Client: The target is a tetratricopeptide repeat protein from Chitinimonas: MGPWPGAAAVGEPLSSDTIRLLTEIGFAAAGRGLMAEAETIFSGLALLRPEAAFPYIGLAITRLNAGQPDEAVRVLERDGLSRCPGNIEIRVFLGLALRLARRGSESDKILLAVLAEAADHDAARLARALLGSP

The starting minibinder is: MTEEELRELMERKAEENPIARAIYDVTGGNAELAMSILALVERFIERAGDGDDERERERERERE

The predicted pose of the binder on its target:
């Protein structure tokens, strides 16, 4: 039996199933209002996968659910785009966060740039929906 | 799909799935927007366990 669930052995990576489960749990915690727990999970995932975009998007969603859209903007802009420069998904979620922070002009500029660069990206559908939204 | 059908689908998803709940709440109950975001989030979860990152780490170790 593995005696300590939070103690992956030094030098052993977490399995892909474990990382997927932690990601699911992080988003679930955000939806249940367990903000500290969600933040802990996504911050840990960002350390484990520093080039992946999803932990920063998870942190941003956690902040948006807490009614803190300016904090979500900071996470995506400062942390997410620093580690993942130019990432389309982070930029689209930044556009969402800016809109919720009542910074619609900034949001429009970012979302239009996404569409000019990557109209065929999966996230482009969300960018279009946000631009068509009041 | 009609707007009513989409709303009912999102409400059902949000009752059964905390991730869908989080997304639906963030959008203020906008089912169309929530579906778009949820699809991206589900792809993030799928990619979070992707072996591509693990394969790249293995290649780095092999070069040493």
């Amino acid at each position: 039996m593995g005696p300590w669930p939070g103690a992956a052995a030094v030098g052993e990576p977490l399995s892909s199933d474990t990382i997927r489960l932690l990601t699911e749990i992080g988003f679930a915690a955000a939806g249940r209002g367990l903000m500290a727990e969600a933040e802990t999970i996504f911050s840990g995932l960002a350390l484990l996968r520093p080039e992946a975009a999803f932990p920063y998007i998870g942190l941003a969603i956690t902040r948006l659910n807490a009614g803190q859209p300016d904090e979500a903007v900071r996470v995506l802009e400062r942390d997410g785009l620093s580690r993942c420069p130019g990432n389309i998904e982070i930029r689209v979620f930044l556009g969402l966060a800016l809109r919720l922070a009542r910074r619609g002009s900034e949001s429009d500029k970012i979302l239009l740039a996404v569409l000019a660069e990557a109209a065929d990206h999966d996230a482009a559908r969300l960018a279009r929906a946000l631009l068509g939204s009041p | 799909m009609t707007e009513e059908e989409l709303r009912e689908l999102m409400e059902r998803k949000a009752e059964e799935n905390p991730i869908a709940r989080a997304i639906y709440d963030v959008t203020g109950g906008n089912a169309e927007l929530a579906m778009s975001i949820l699809a991206l989030v589900e792809r993030f979860i799928e990619r979070a366990g992707d072996g591509d990152d693990e394969r790249e780490r293995e290649r780095e170790r092999e070069r040493e």

Consultant: Every structure and effect on binding here is computed, not measured.

Client: Describe the change in predicted affinity from I to L at position 19.

Consultant: Predicted affinity rises sharply. In the binder's second helix, L19 keeps the contact with target F27 and trades target E24 for G31. Leucine branches farther from the backbone, which may suit this ring and the exposed surface beside it. Binder A22 also reaches target N65. This becomes the parent sequence.

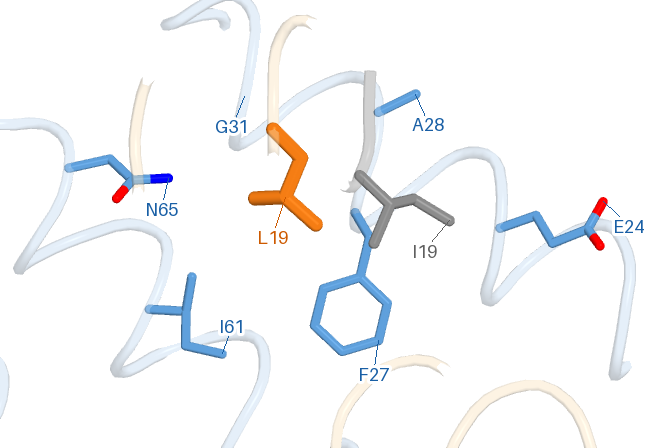
I to L at position 19 near target F27 and G31, with the old side chain gray, the new one orange and target residues blue. Throughout, dashed lines are the polar contacts of just the one model drawn; the text follows the consensus of the predictions, so the two can differ.

Client: Do I to L at position 23 and G to M at position 49 improve binding?

Consultant: No, predicted binding is far worse. Binder position 23 only grazes the target either way. M49 lies against target R20 but loses glycine's backbone hydrogen bond to target S16, and binder A48 loses its own to target R49. The end of the third helix may need glycine's compactness.

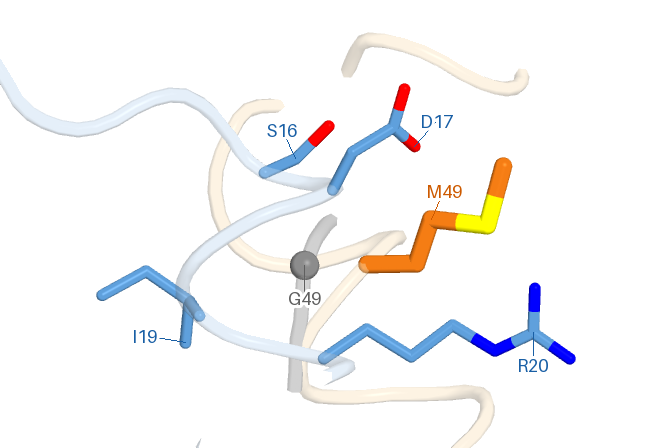
G to M at position 49, near target S16 and R20.

Client: I'm tempted to drop E to M at position 32, L to Q at position 40 and R to Q at position 47. Would I miss a better binder?

Consultant: No, predicted binding declines steeply. Binder L40 nestles among target F93, D122, A123 and L126, whereas polar Q40 keeps only F93, a plausible cost on this largely greasy patch. Position 32 also loses target A129 and position 47 its salt bridge to target D122, so the blame is uncertain.

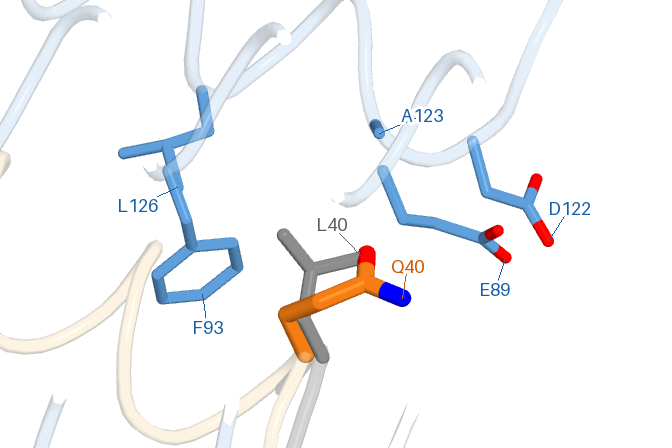
L to Q at position 40, near target F93, A123 and L126.

Client: What happens with E to K at position 46, G to H at position 49 and D to E at position 50?

Consultant: Predicted affinity falls sharply. Binder K46 and E50 make no lasting contact. H49 hydrogen-bonds to target D17 and touches R20, but the bond to target S16 disappears again, hinting that new contacts cannot replace glycine's fit.

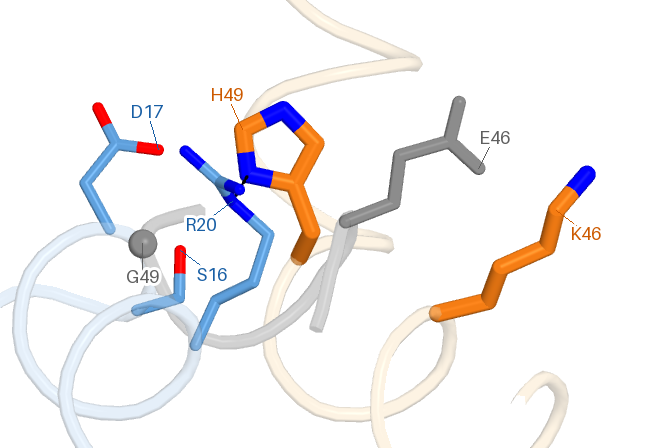
G to H at position 49 and E to K at position 46 near target S16, D17 and R20, with the old binder laid onto the new pose.

Client: Do L to Y at position 19 and F to M at position 44 help?

Consultant: No, modelled binding is much weaker. Binder Y19 keeps target F27 but loses G31. Binder F44 spans target F27, F54, I57, E89 and F93, while M44 misses F27 and E89. Either substitution could be responsible.

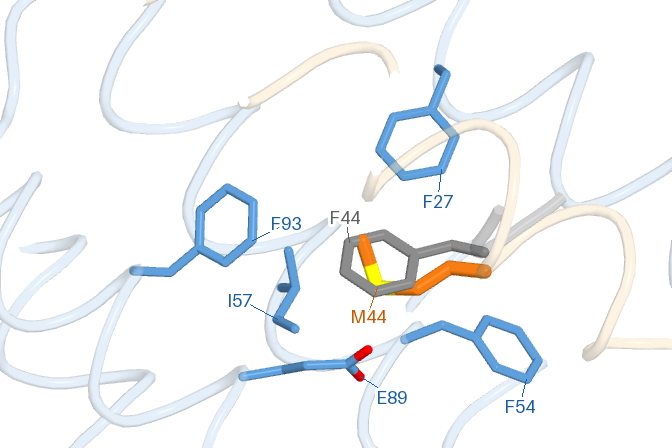
F to M at position 44, near target F27, F54, I57 and F93.

Client: Would I miss a better binder by skipping L to F at position 19, A to M at position 22 and F to R at position 44?

Consultant: No, predicted binding drops heavily. Binder F19 reaches target I61 and M22 broadens its contacts, but R44 abandons the hydrophobic pocket for salt bridges with target E89 and D122. Those probably cannot repay the lost burial.

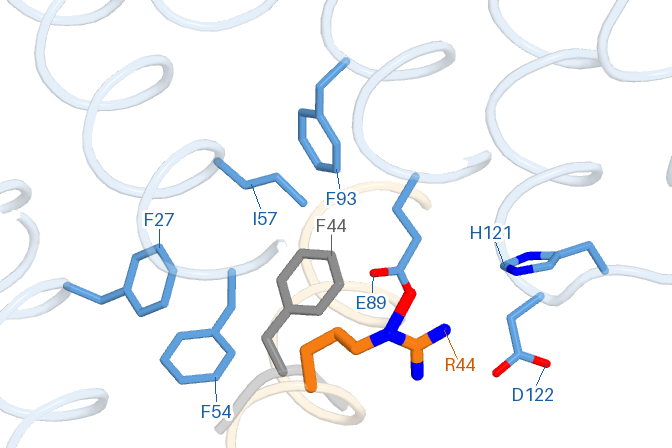
F to R at position 44, near target F54, E89, F93 and D122.

Client: How does V to A at position 41 change things?

Consultant: Predicted affinity falls sharply, and the binder has no reliable placement. Binder V41 rests on target F27, and alanine is probably too short to cover that ring.

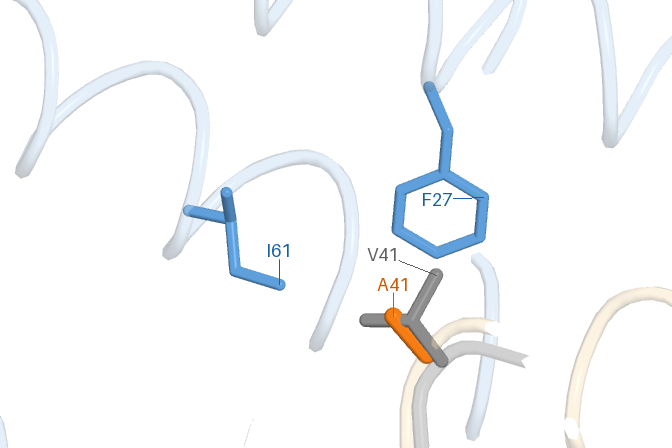
V to A at position 41, near target F27 and I61.

Client: Is binding better with P to D at position 18 and A to F at position 48?

Consultant: No, it is predicted to be far worse, with the pose uncertain. In the parent sequence, P18 touches target G31 and R32, and A48 tucks against target T23 and F54. Phenylalanine may crowd that spot, though losing proline could also matter.

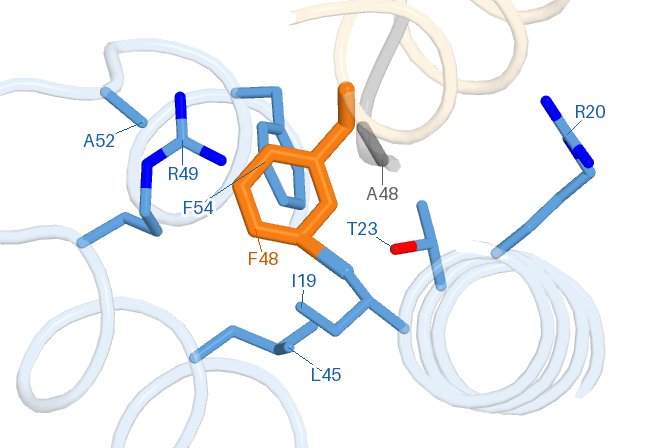
A to F at position 48, near target T23, R49 and F54.

Client: I might drop P to G at position 18, L to F at position 19 and V to I at position 41. Would I lose anything?

Consultant: No, expected binding declines steeply. Binder F19 and I41 both gain target I61, but G18 loses target R32 and barely brushes G31. Glycine may loosen the second helix, or the ring at 19 may fit poorly; this design cannot separate the substitutions.

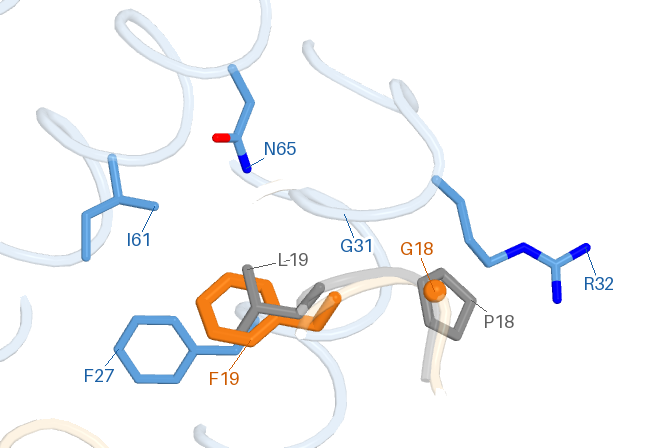
L to F at position 19 and P to G at position 18, near target F27, G31 and R32.

Client: Describe the effect of F to R at position 44 with R to Y at position 47.

Consultant: Predicted affinity plunges, leaving no trustworthy pose. The pair puts a charge where binder F44 meets the hydrophobic pocket and removes the arginine that pairs with target D122. I suspect the charge, as both designs with R44 fare badly.

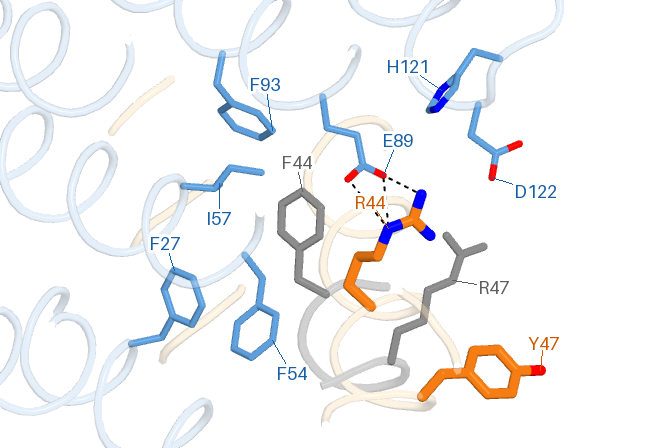
F to R at position 44 and R to Y at position 47, near target F54, E89, F93 and D122.

Client: Do P to F at position 18, V to K at position 41 and F to V at position 44 strengthen binding?

Consultant: No, predicted binding is much worse. Binder F18 retains proline's contacts, but K41 brings a charge beside target F27, and V44 keeps only target F54 and I57. Together they probably weaken the hydrophobic core.

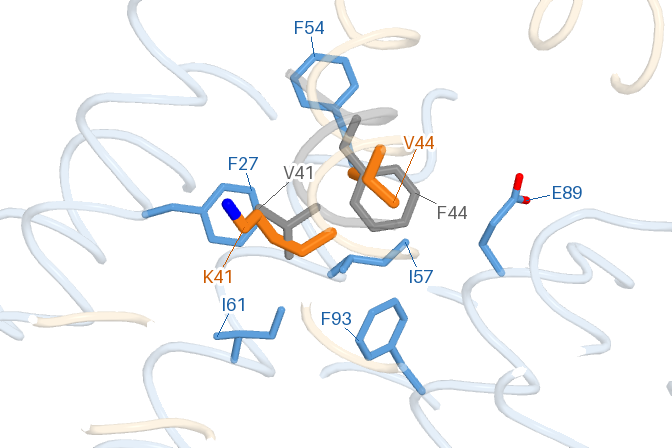
F to V at position 44 and V to K at position 41, near target F27, F54 and I57.

Client: Would omitting R to Q at position 47, D to F at position 50 and G to S at position 51 cost me a better binder?

Consultant: No, predicted binding is about the same, so the parent sequence stays. None of the new residues holds a lasting contact. Binder R47's salt bridge to target D122 seems dispensable, which points to position 40 or 32 in the earlier design containing Q47.

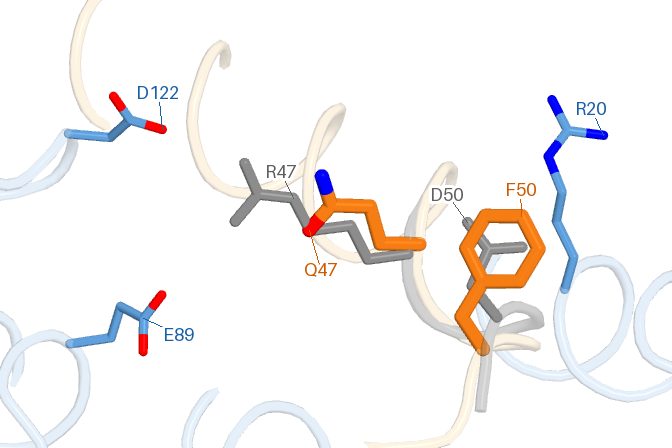
R to Q at position 47 and D to F at position 50, near target R20, E89 and D122.

Client: What does F to L at position 44 do?

Consultant: Predicted affinity holds steady, and the parent sequence keeps F44. Binder L44 touches only target F54 and I57, yet a sizeable hydrophobic side chain apparently suffices. V44 has the same contacts and M44 keeps more, so the substitutions accompanying them may explain those declines.

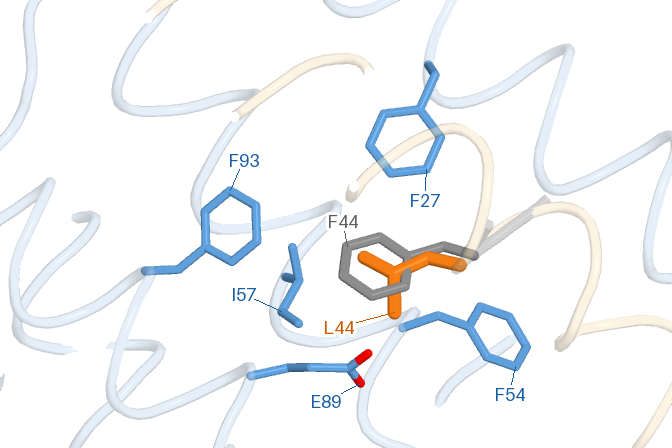
F to L at position 44, near target F54, I57 and F93.

Client: Do F to N at position 44, R to Y at position 47 and A to V at position 48 improve binding?

Consultant: No, it is predicted to be far weaker, and the placement is unreliable. Binder N44 offers a polar group to a greasy pocket, V48 may crowd target T23 and F54, and Y47 cannot form a salt bridge. Their shares are unknown.

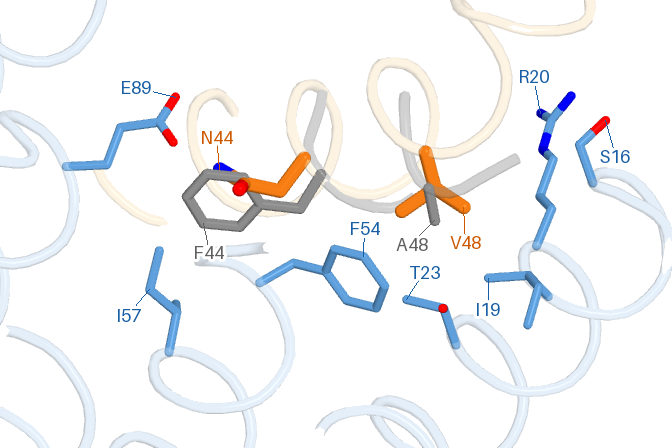
A to V at position 48 and F to N at position 44, near target T23, F54 and I57.

Client: I'm tempted to drop A to R at position 39 and V to I at position 41. Would I miss a better binder?

Consultant: Yes, keep them; predicted binding improves, making this the parent sequence. Binder I41 holds target F27 and extends to I61, plausibly filling more hydrophobic space. R39, where alanine had no lasting contact, sits near the like charge of target R125. Isoleucine looks the likelier contributor, which would implicate positions 18 and 19 in its earlier design, but neither substitution is isolated.

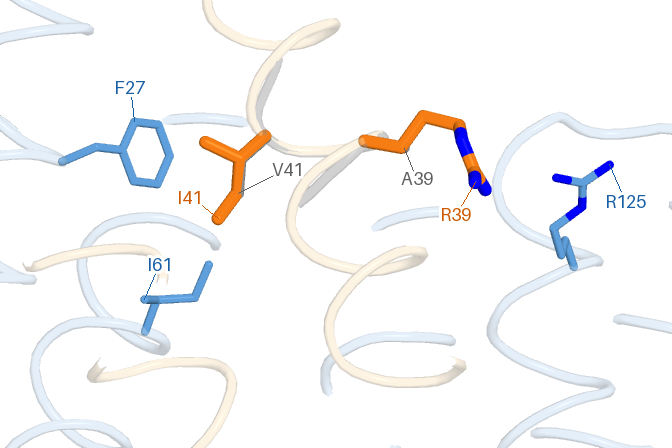
V to I at position 41 and A to R at position 39, near target F27, I61 and R125.

Client: Describe the effect of V to T at position 26, E to Y at position 46 and A to Y at position 48.

Consultant: Predicted affinity falls, and the binder sits differently. Its T26 meets target R99 and L100, while Y46 makes no lasting contact. Y48 leaves target T23 for the pocket around F27, F54 and I57, hydrogen-bonding to E89. The ring may be too large for alanine's site.

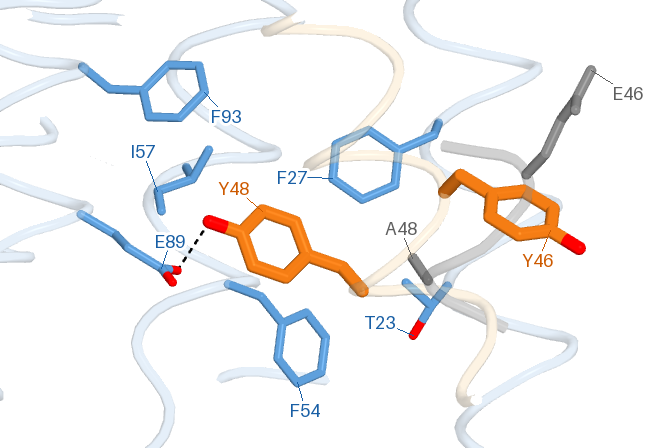
A to Y at position 48 and E to Y at position 46 near target T23, F54 and E89, with the old binder laid onto the new pose.

Client: Do M to F at position 35, S to E at position 36 and E to D at position 42 help?

Consultant: Yes, predicted binding goes up, and all three enter the parent sequence. Binder E36 keeps serine's contact with target L126 and adds a salt bridge to R125, while binder R39 now pairs with target D122 and hydrogen-bonds to its backbone. This charge network probably explains the gain, since binder F35 only grazes target R125 and D42 has no lasting contact.

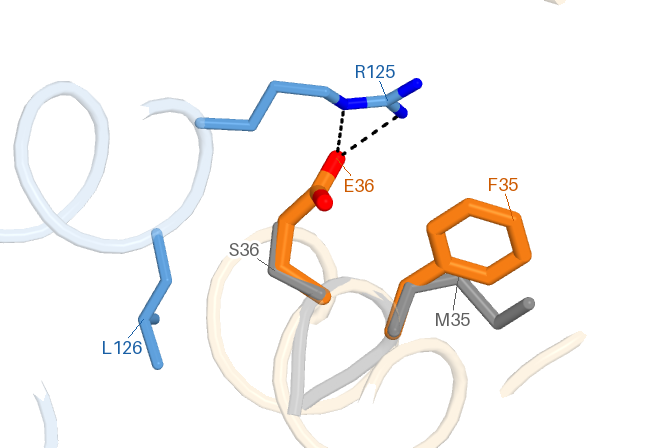
S to E at position 36 and M to F at position 35, near target R125 and L126.

Client: Would skipping I to H at position 41 mean missing a better binder?

Consultant: No, predicted binding declines. Binder H41 keeps target F27 but loses I61, and binder I45 slips off target T23. A flat, polar ring seems to suit this site less than an aliphatic chain.

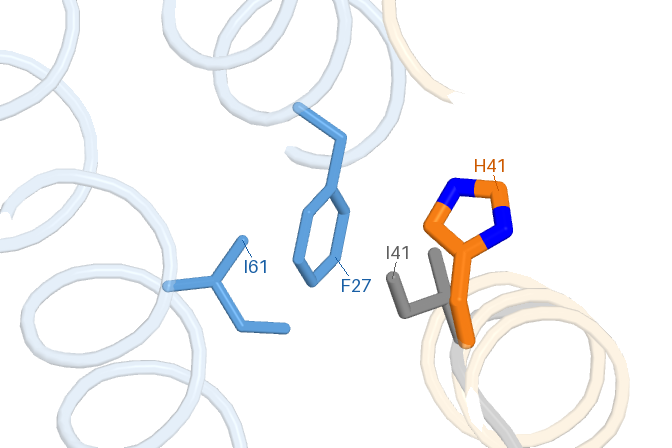
I to H at position 41, near target F27 and I61.

Client: What follows from I to Y at position 23, R to E at position 39 and R to Q at position 43?

Consultant: Predicted affinity falls sharply. Binder Y23 settles against target I61, but E39 loses arginine's contacts, and Q43 keeps a hydrogen bond to target D122 in place of a salt bridge. Removing both positive partners of that aspartate is a likely cause.

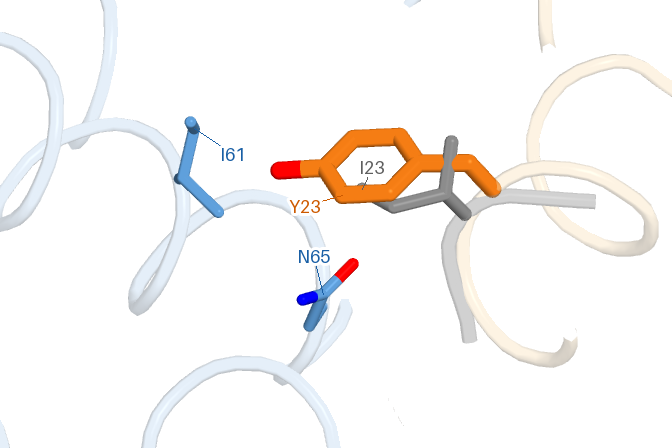
I to Y at position 23, near target I61 and N65.

Client: Which design is best overall?

Consultant: The one carrying L19, F35, E36, R39, I41 and D42. It has a confidently modelled interface and is predicted to bind far better than the start: MTEEELRELMERKAEENPLARAIYDVTGGNAELAFEILRLIDRFIERAGDGDDERERERERERE

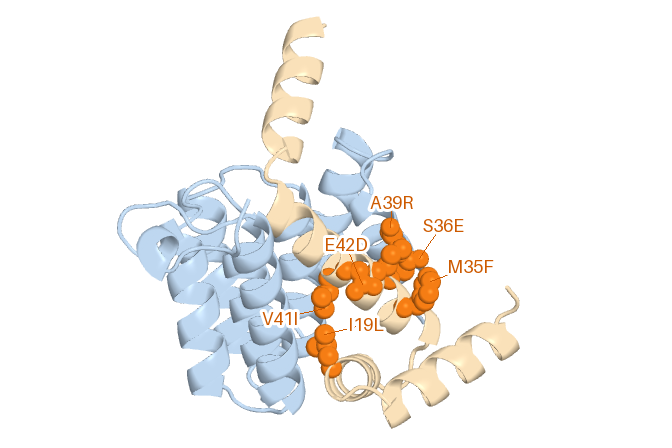
The final complex, with the target pale blue, the binder pale orange and side chains that differ from the start as orange spheres.

Client: What does this target want from a binder?

Consultant: The predictions favor a hydrophobic core with matched charges at its edge. That means binder L19 and I41 against target F27, F or L at position 44 against target F54 and I57, and nonpolar I37 and L40 against target F93 and L126. At the rim, they favor binder E36 opposite target R125, and binder R39 and R43 opposite target D122. Small A48 and G49 appear to let the third helix hydrogen-bond to the target through its backbone.

They disfavor alanine or histidine at binder position 41. On less direct evidence, from combined substitutions, they also disfavor polar or charged residues at 40 and 44, aromatic rings at 19, replacing P18, and added bulk at 48 or 49.